The target is a HIT family diadenosine tetraphosphate hydrolase from Corynebacterium camporealensis. The site consists mostly of loops, with a mix of nonpolar and charged side chains, and a 66-residue minibinder was modelled with its first helix lying across it. All structures and binding effects described here were computed rather than measured.

Target sequence: MASVFTKIIEGDLPGRFVYRDDVCVAFLSIEPLRYGHTLVLPIKEVDRWTDLDTETWAHLNEVAQKVGNAVKDGWSSSRAAYIIAGFDVPHTHIHIFPTDKMEEYDFSKALDADATDPNAMDEAATRIRQHLGTNAEGYPEN

Starting binder: DDDDEDRRIERRIFKLKWAIQAVLFRIYREERSPRSDPERLRRLYDRLKALEEDLEEALAERERRR

Each design was made from the best binder so far, which I'll call the reference. Mutations always refer to the binder.

The first design was K17Y+Q21F+Y28I. Lys17 had rested on target Pro14, Gln21 had touched target Ile8 and Ile30 and hydrogen-bonded to the Pro14 backbone, and Tyr28 had covered target Val4, Asp88, Val89 and Pro90. Given these mutations, the model expected greatly diminished binding. No reliable pose emerged, and this design alone could not apportion the loss.

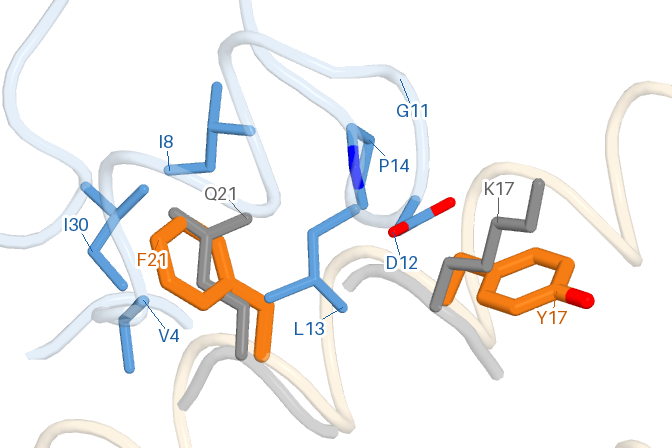
Q21F and K17Y near target Ile8, Pro14 and Ile30, with old side chains gray, new ones orange and target residues blue. Dashes in these pictures mark polar contacts in a single prediction; a bond that most other predictions lack is treated as absent in the text.

W18M replaced a tryptophan that lay across target Pro14, Gly15, Arg16 and Ile30. Taken alone, this variant was predicted to bind less tightly than the reference. It could not be placed with confidence, but a flexible methionine probably covers that loop less well than a broad, flat ring.

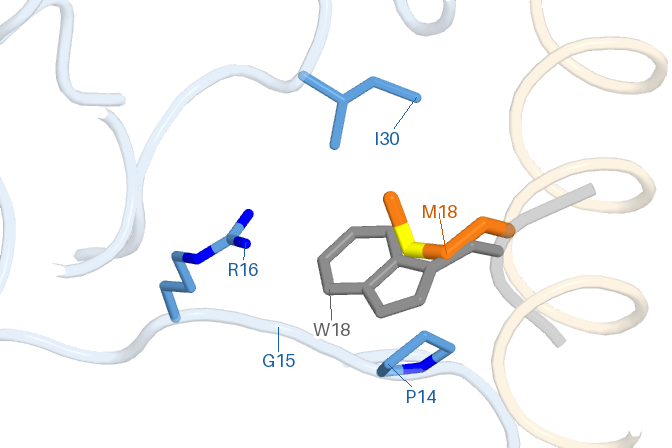
W18M beside target Pro14, Gly15, Arg16 and Ile30.

K17L+W18F+R29Q changed two residues lying on target Pro14, plus the arginine paired with target Glu31. Following these mutations, the complex showed impaired binding in the prediction. The pose was uncertain, and a smaller ring or the loss of either positive charge could have contributed.

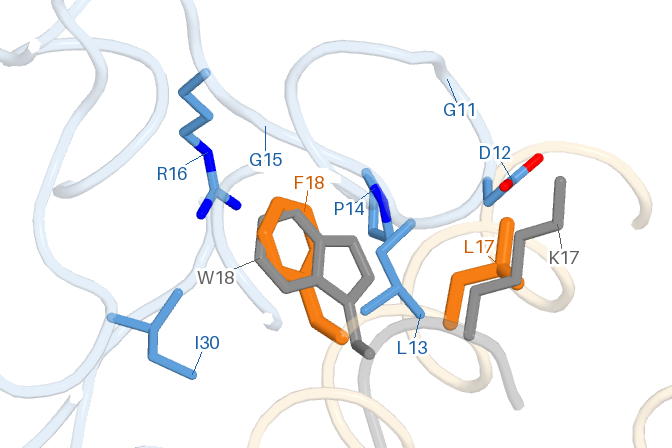
W18F and K17L around target Leu13, Pro14 and Ile30.

K17Y next changed only the lysine resting on target Pro14. Here, predicted binding got worse, with no dependable pose. The drop was smaller than in the first design, suggesting that Q21F, Y28I or both had added harm there.

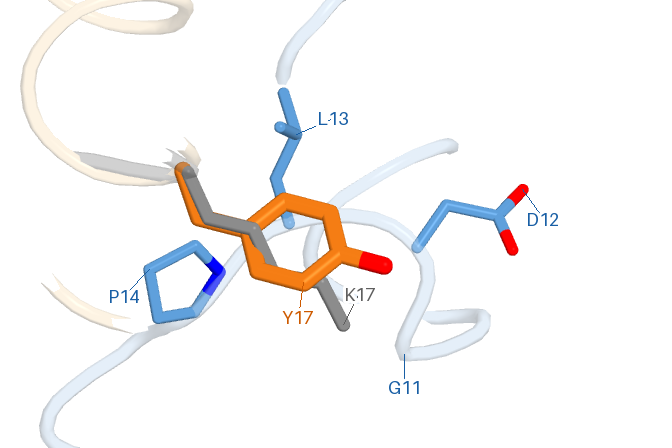
K17Y, laid onto the reference pose, near target Asp12, Leu13 and Pro14.

Y28R put a long, charged side chain where tyrosine had met target Val4 and the Asp88 to Pro90 stretch. Given Y28R, the model expected much weaker binding. No trustworthy pose explained why, but the nearby aspartate was apparently not enough to make arginine suitable.

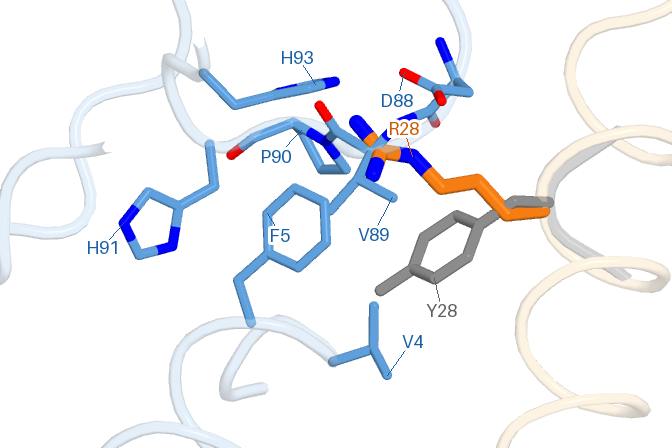
Y28R, overlaid on the reference pose, near target Val4, Asp88, Val89 and Pro90.

I20K replaced the isoleucine that sat against target Leu13. On its own, this variant was predicted to bind far less tightly. Its placement was unresolved, though putting a charge into a hydrophobic contact is a plausible cost.

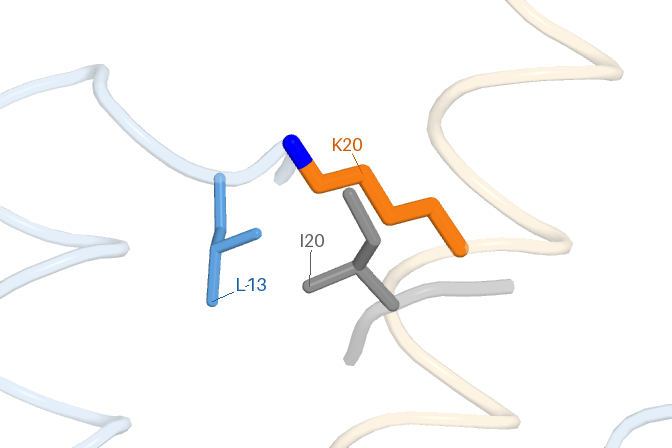
I20K next to target Leu13.

Y28S swapped the ring touching target Val4, Asp88, Val89 and Pro90 for a small polar side chain. Following Y28S, the complex showed greatly improved predicted binding, and this became the reference. Ser28 hydrogen-bonded to the target Asp88 backbone. Binder Arg29 gained packing and a salt bridge with Asp88, and binder Arg32 paired with target Asp47. In exchange, Arg32 lost its bond to the Asp88 backbone, and binder Arg26 its bridge to target Asp114. Serine may have let the helix settle against this loop in a way the larger residues did not.

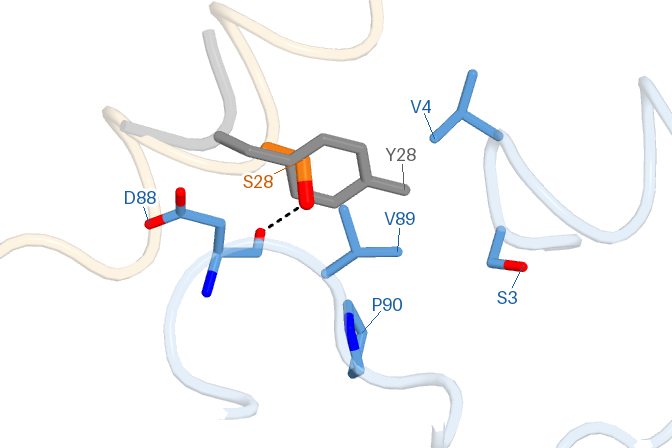
Y28S beside target Val4, Asp88, Val89 and Pro90.

I20R again altered the isoleucine contacting target Leu13. When it came to arginine, computed binding got much worse, and no pose was convincing. Lysine and arginine together suggest that this contact needs a nonpolar partner, or at least tolerates positive charge poorly.

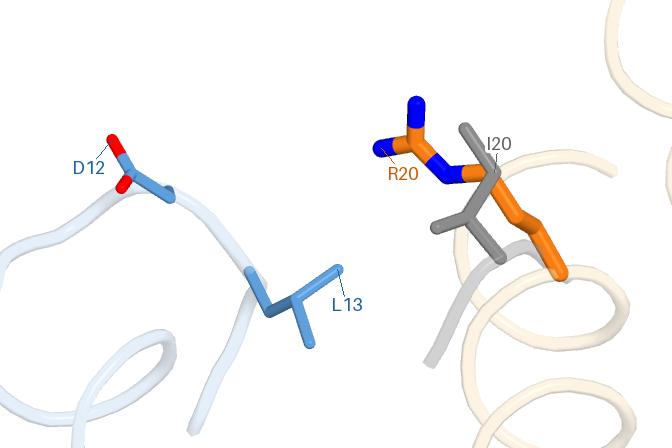
I20R near target Asp12 and Leu13.

R8M+W18Y+P34A changed the tryptophan on target Pro14, Gly15, Arg16 and Ile30, along with two residues lacking persistent target contacts. Given this combination, the model expected diminished binding. Tyr18 kept Pro14 and Ile30 but lost Gly15 and Arg16, while binder Phe14 picked up Pro14. Reduced coverage fits the earlier Trp18 replacements, although Met8 and Ala34, still off the interface, could have affected the fold.

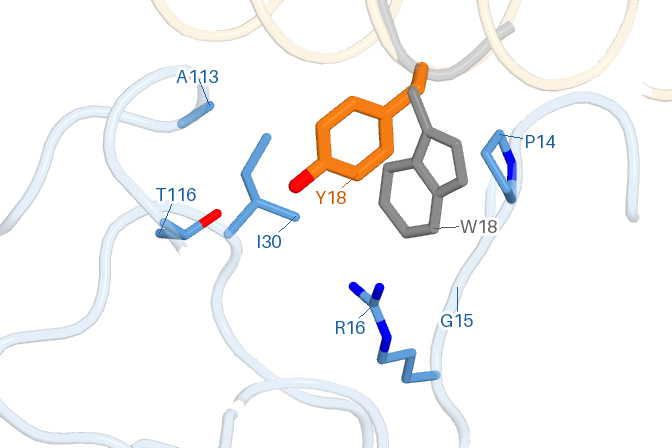
W18Y with target Pro14, Gly15, Arg16 and Ile30.

R29N replaced the arginine that now bridged target Glu31 and Asp88. Taken alone, it was predicted to bind less tightly than the reference. Asn29 still touched Asp88, but a short, neutral side chain could form neither salt bridge. Binder Arg26 took over Glu31, apparently without making up the difference.

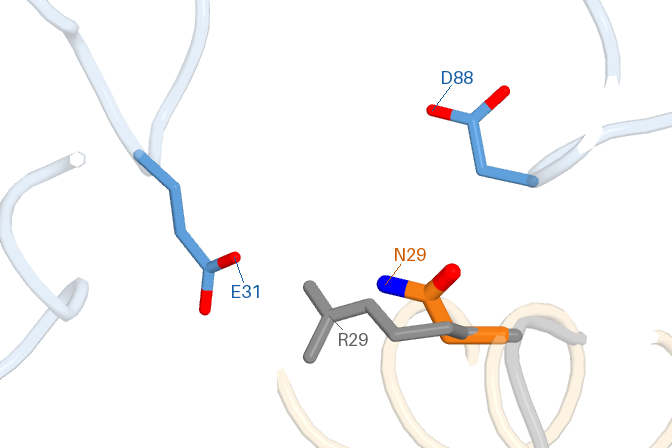
R29N with target Glu31 and Asp88.

F25L changed a phenylalanine that, in the current reference, lay against target Glu31, Asp88 and Val89. Following F25L, the modelled complex showed improved binding, so it was carried forward with Y28S. Leu25 nestled against target Ile30 and Glu31. An aliphatic contact with Ile30 may have suited this spot better than a bulky ring between two acidic residues.

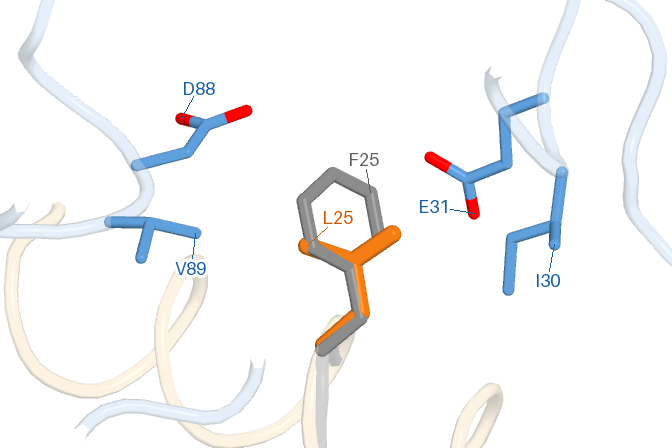
F25L among target Ile30, Glu31, Asp88 and Val89.

E53R reversed a charge on the binder's second helix, where Glu53 had no lasting target contact. Predicted binding stayed about where it was, and the mutation was not kept. Arg53 was equally uninvolved, which probably explains the indifference.

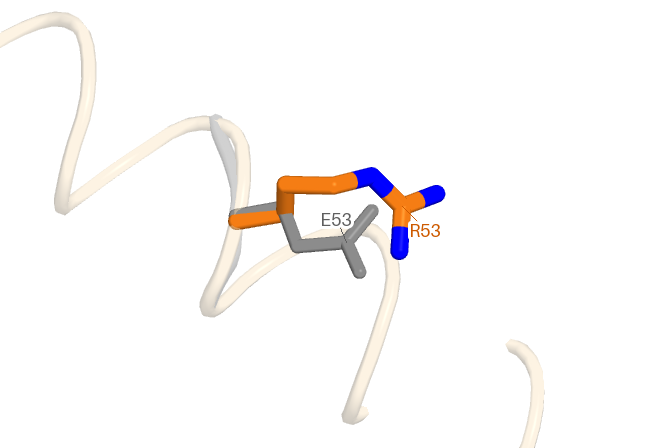
E53R, with no target residue close enough to draw.

A22V enlarged an alanine that only grazed target Ile30 and Ala113. Given A22V, the model expected essentially unaltered binding, and the reference stood. Val22 rested on Ala113, binder Phe14 reached target Pro14, and binder Arg26 paired with target Asp114. However, binder Trp18 lost target Gly15 and Arg16, so gains and losses may have cancelled.

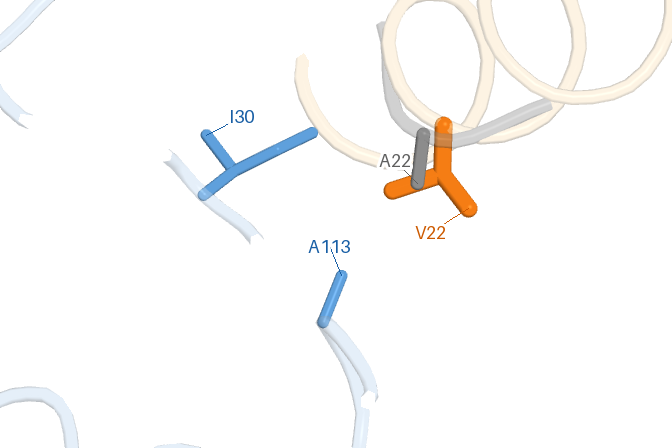
A22V near target Ile30 and Ala113.

R26K exchanged an arginine that had only marginal contact with target Glu31 and Asp112. By itself, this variant was predicted to bind about as tightly as the reference and was not adopted. Lys26 formed a salt bridge with Asp112, but such pairs often gain little once the cost of shedding water is paid.

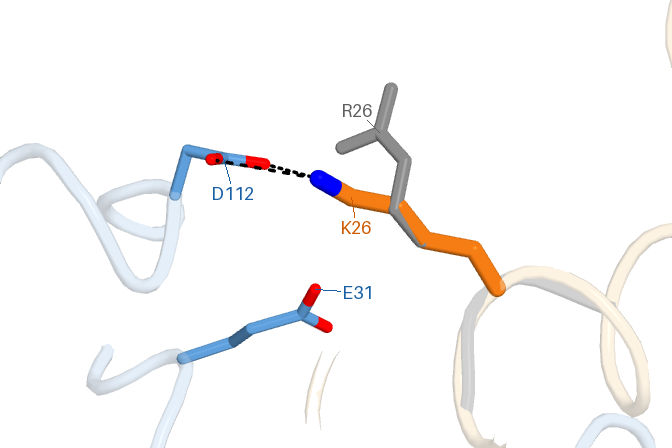
R26K near target Glu31 and Asp112.

L25G+R26E+R29K altered the leucine on target Ile30 and Glu31, the loosely engaged Arg26, and the arginine bridging target Glu31 and Asp88. Following these mutations, the complex showed severely impaired predicted binding. Gly25 made no stable contact, Glu26 sat near the like-charged Glu31, and Lys29 touched Asp88 without either salt bridge. Lost packing, poorer charge pairing and glycine's tendency to loosen helices could all have contributed.

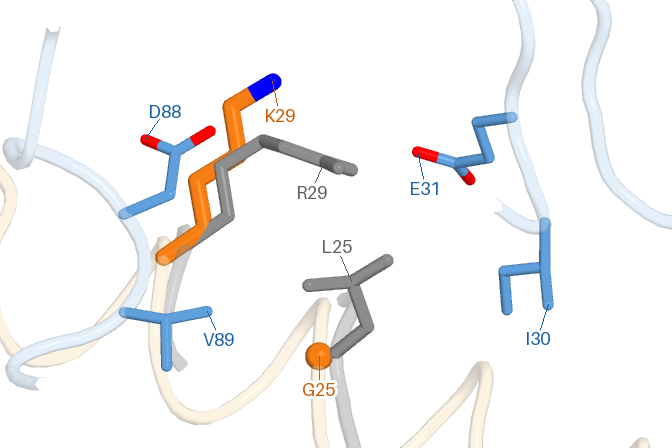
R29K and L25G with target Ile30, Glu31, Asp88 and Val89.

In F14R+Q21A+R26K, Phe14 had made no consistent target contact and Arg26 very little. Gln21 had touched target Ile8, Leu13 and Ile30 and hydrogen-bonded to the Pro14 backbone. With this trio, predicted binding got better, and all three entered the reference. Arg14 stayed off the target, Ala21 kept only Leu13, Lys26 paired with target Asp112, and binder Leu24 lost contact with target Lys7. These contacts don't explain the gain. Since R26K alone had been neutral, the other mutations probably mattered, perhaps through alanine's preference for helices, but neither was tested separately.

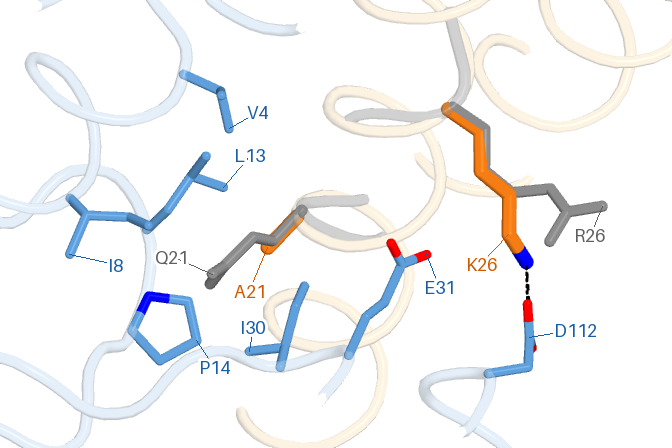
Q21A and R26K with target Ile8, Leu13, Pro14, Ile30 and Asp112.

D3A removed a charge near the binder's N-terminus, where Asp3 had no regular target partner. Given D3A, the model expected roughly unaltered binding, and it was left out. Ala3 did not engage the target either.

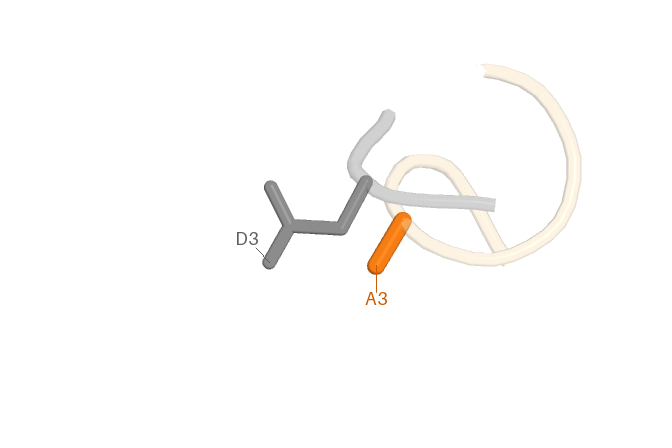
D3A, with no target residue within drawing range.

The best design was therefore F14R+Q21A+F25L+R26K+Y28S, with a confidently modelled interface and far better predicted binding than the start.

Final binder: DDDDEDRRIERRIRKLKWAIAAVLLKISREERSPRSDPERLRRLYDRLKALEEDLEEALAERERRR

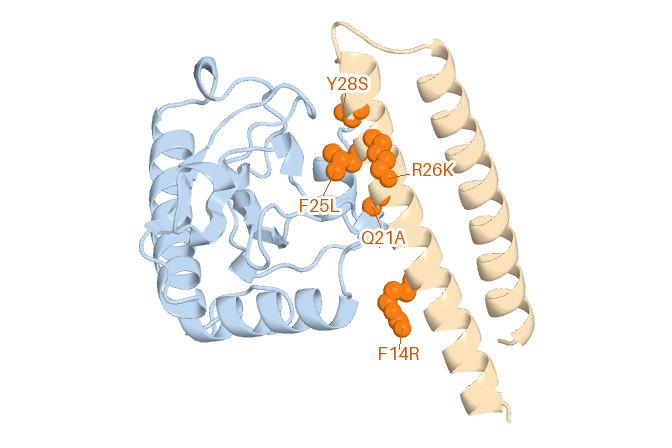
The final complex, with the target pale blue, the binder pale orange and side chains that differ from the start as orange spheres.

Overall, the predictions favored a helix with a nonpolar stretch followed by a polar, basic one. In the first, binder Trp18 spread over target Pro14, Gly15, Arg16 and Ile30, with Lys17 also on Pro14. Binder Ile20 and Ala21 met target Leu13, Leu24 met target Val4, and Leu25, preferred over phenylalanine, met target Ile30 and Glu31. In the second, a small serine at binder position 28 bonded to the target Asp88 backbone, while Arg29 bridged target Glu31 and Asp88. Binder Arg32, never varied, engaged target Asp47 and the Phe87 loop, and either lysine or arginine served at position 26.

The predictions argued against shrinking Trp18, putting tyrosine at 17, placing positive charge at 20 or 28, and giving up Arg29. Glycine at 25 and glutamate at 26 also looked risky, although they were only tried in combination.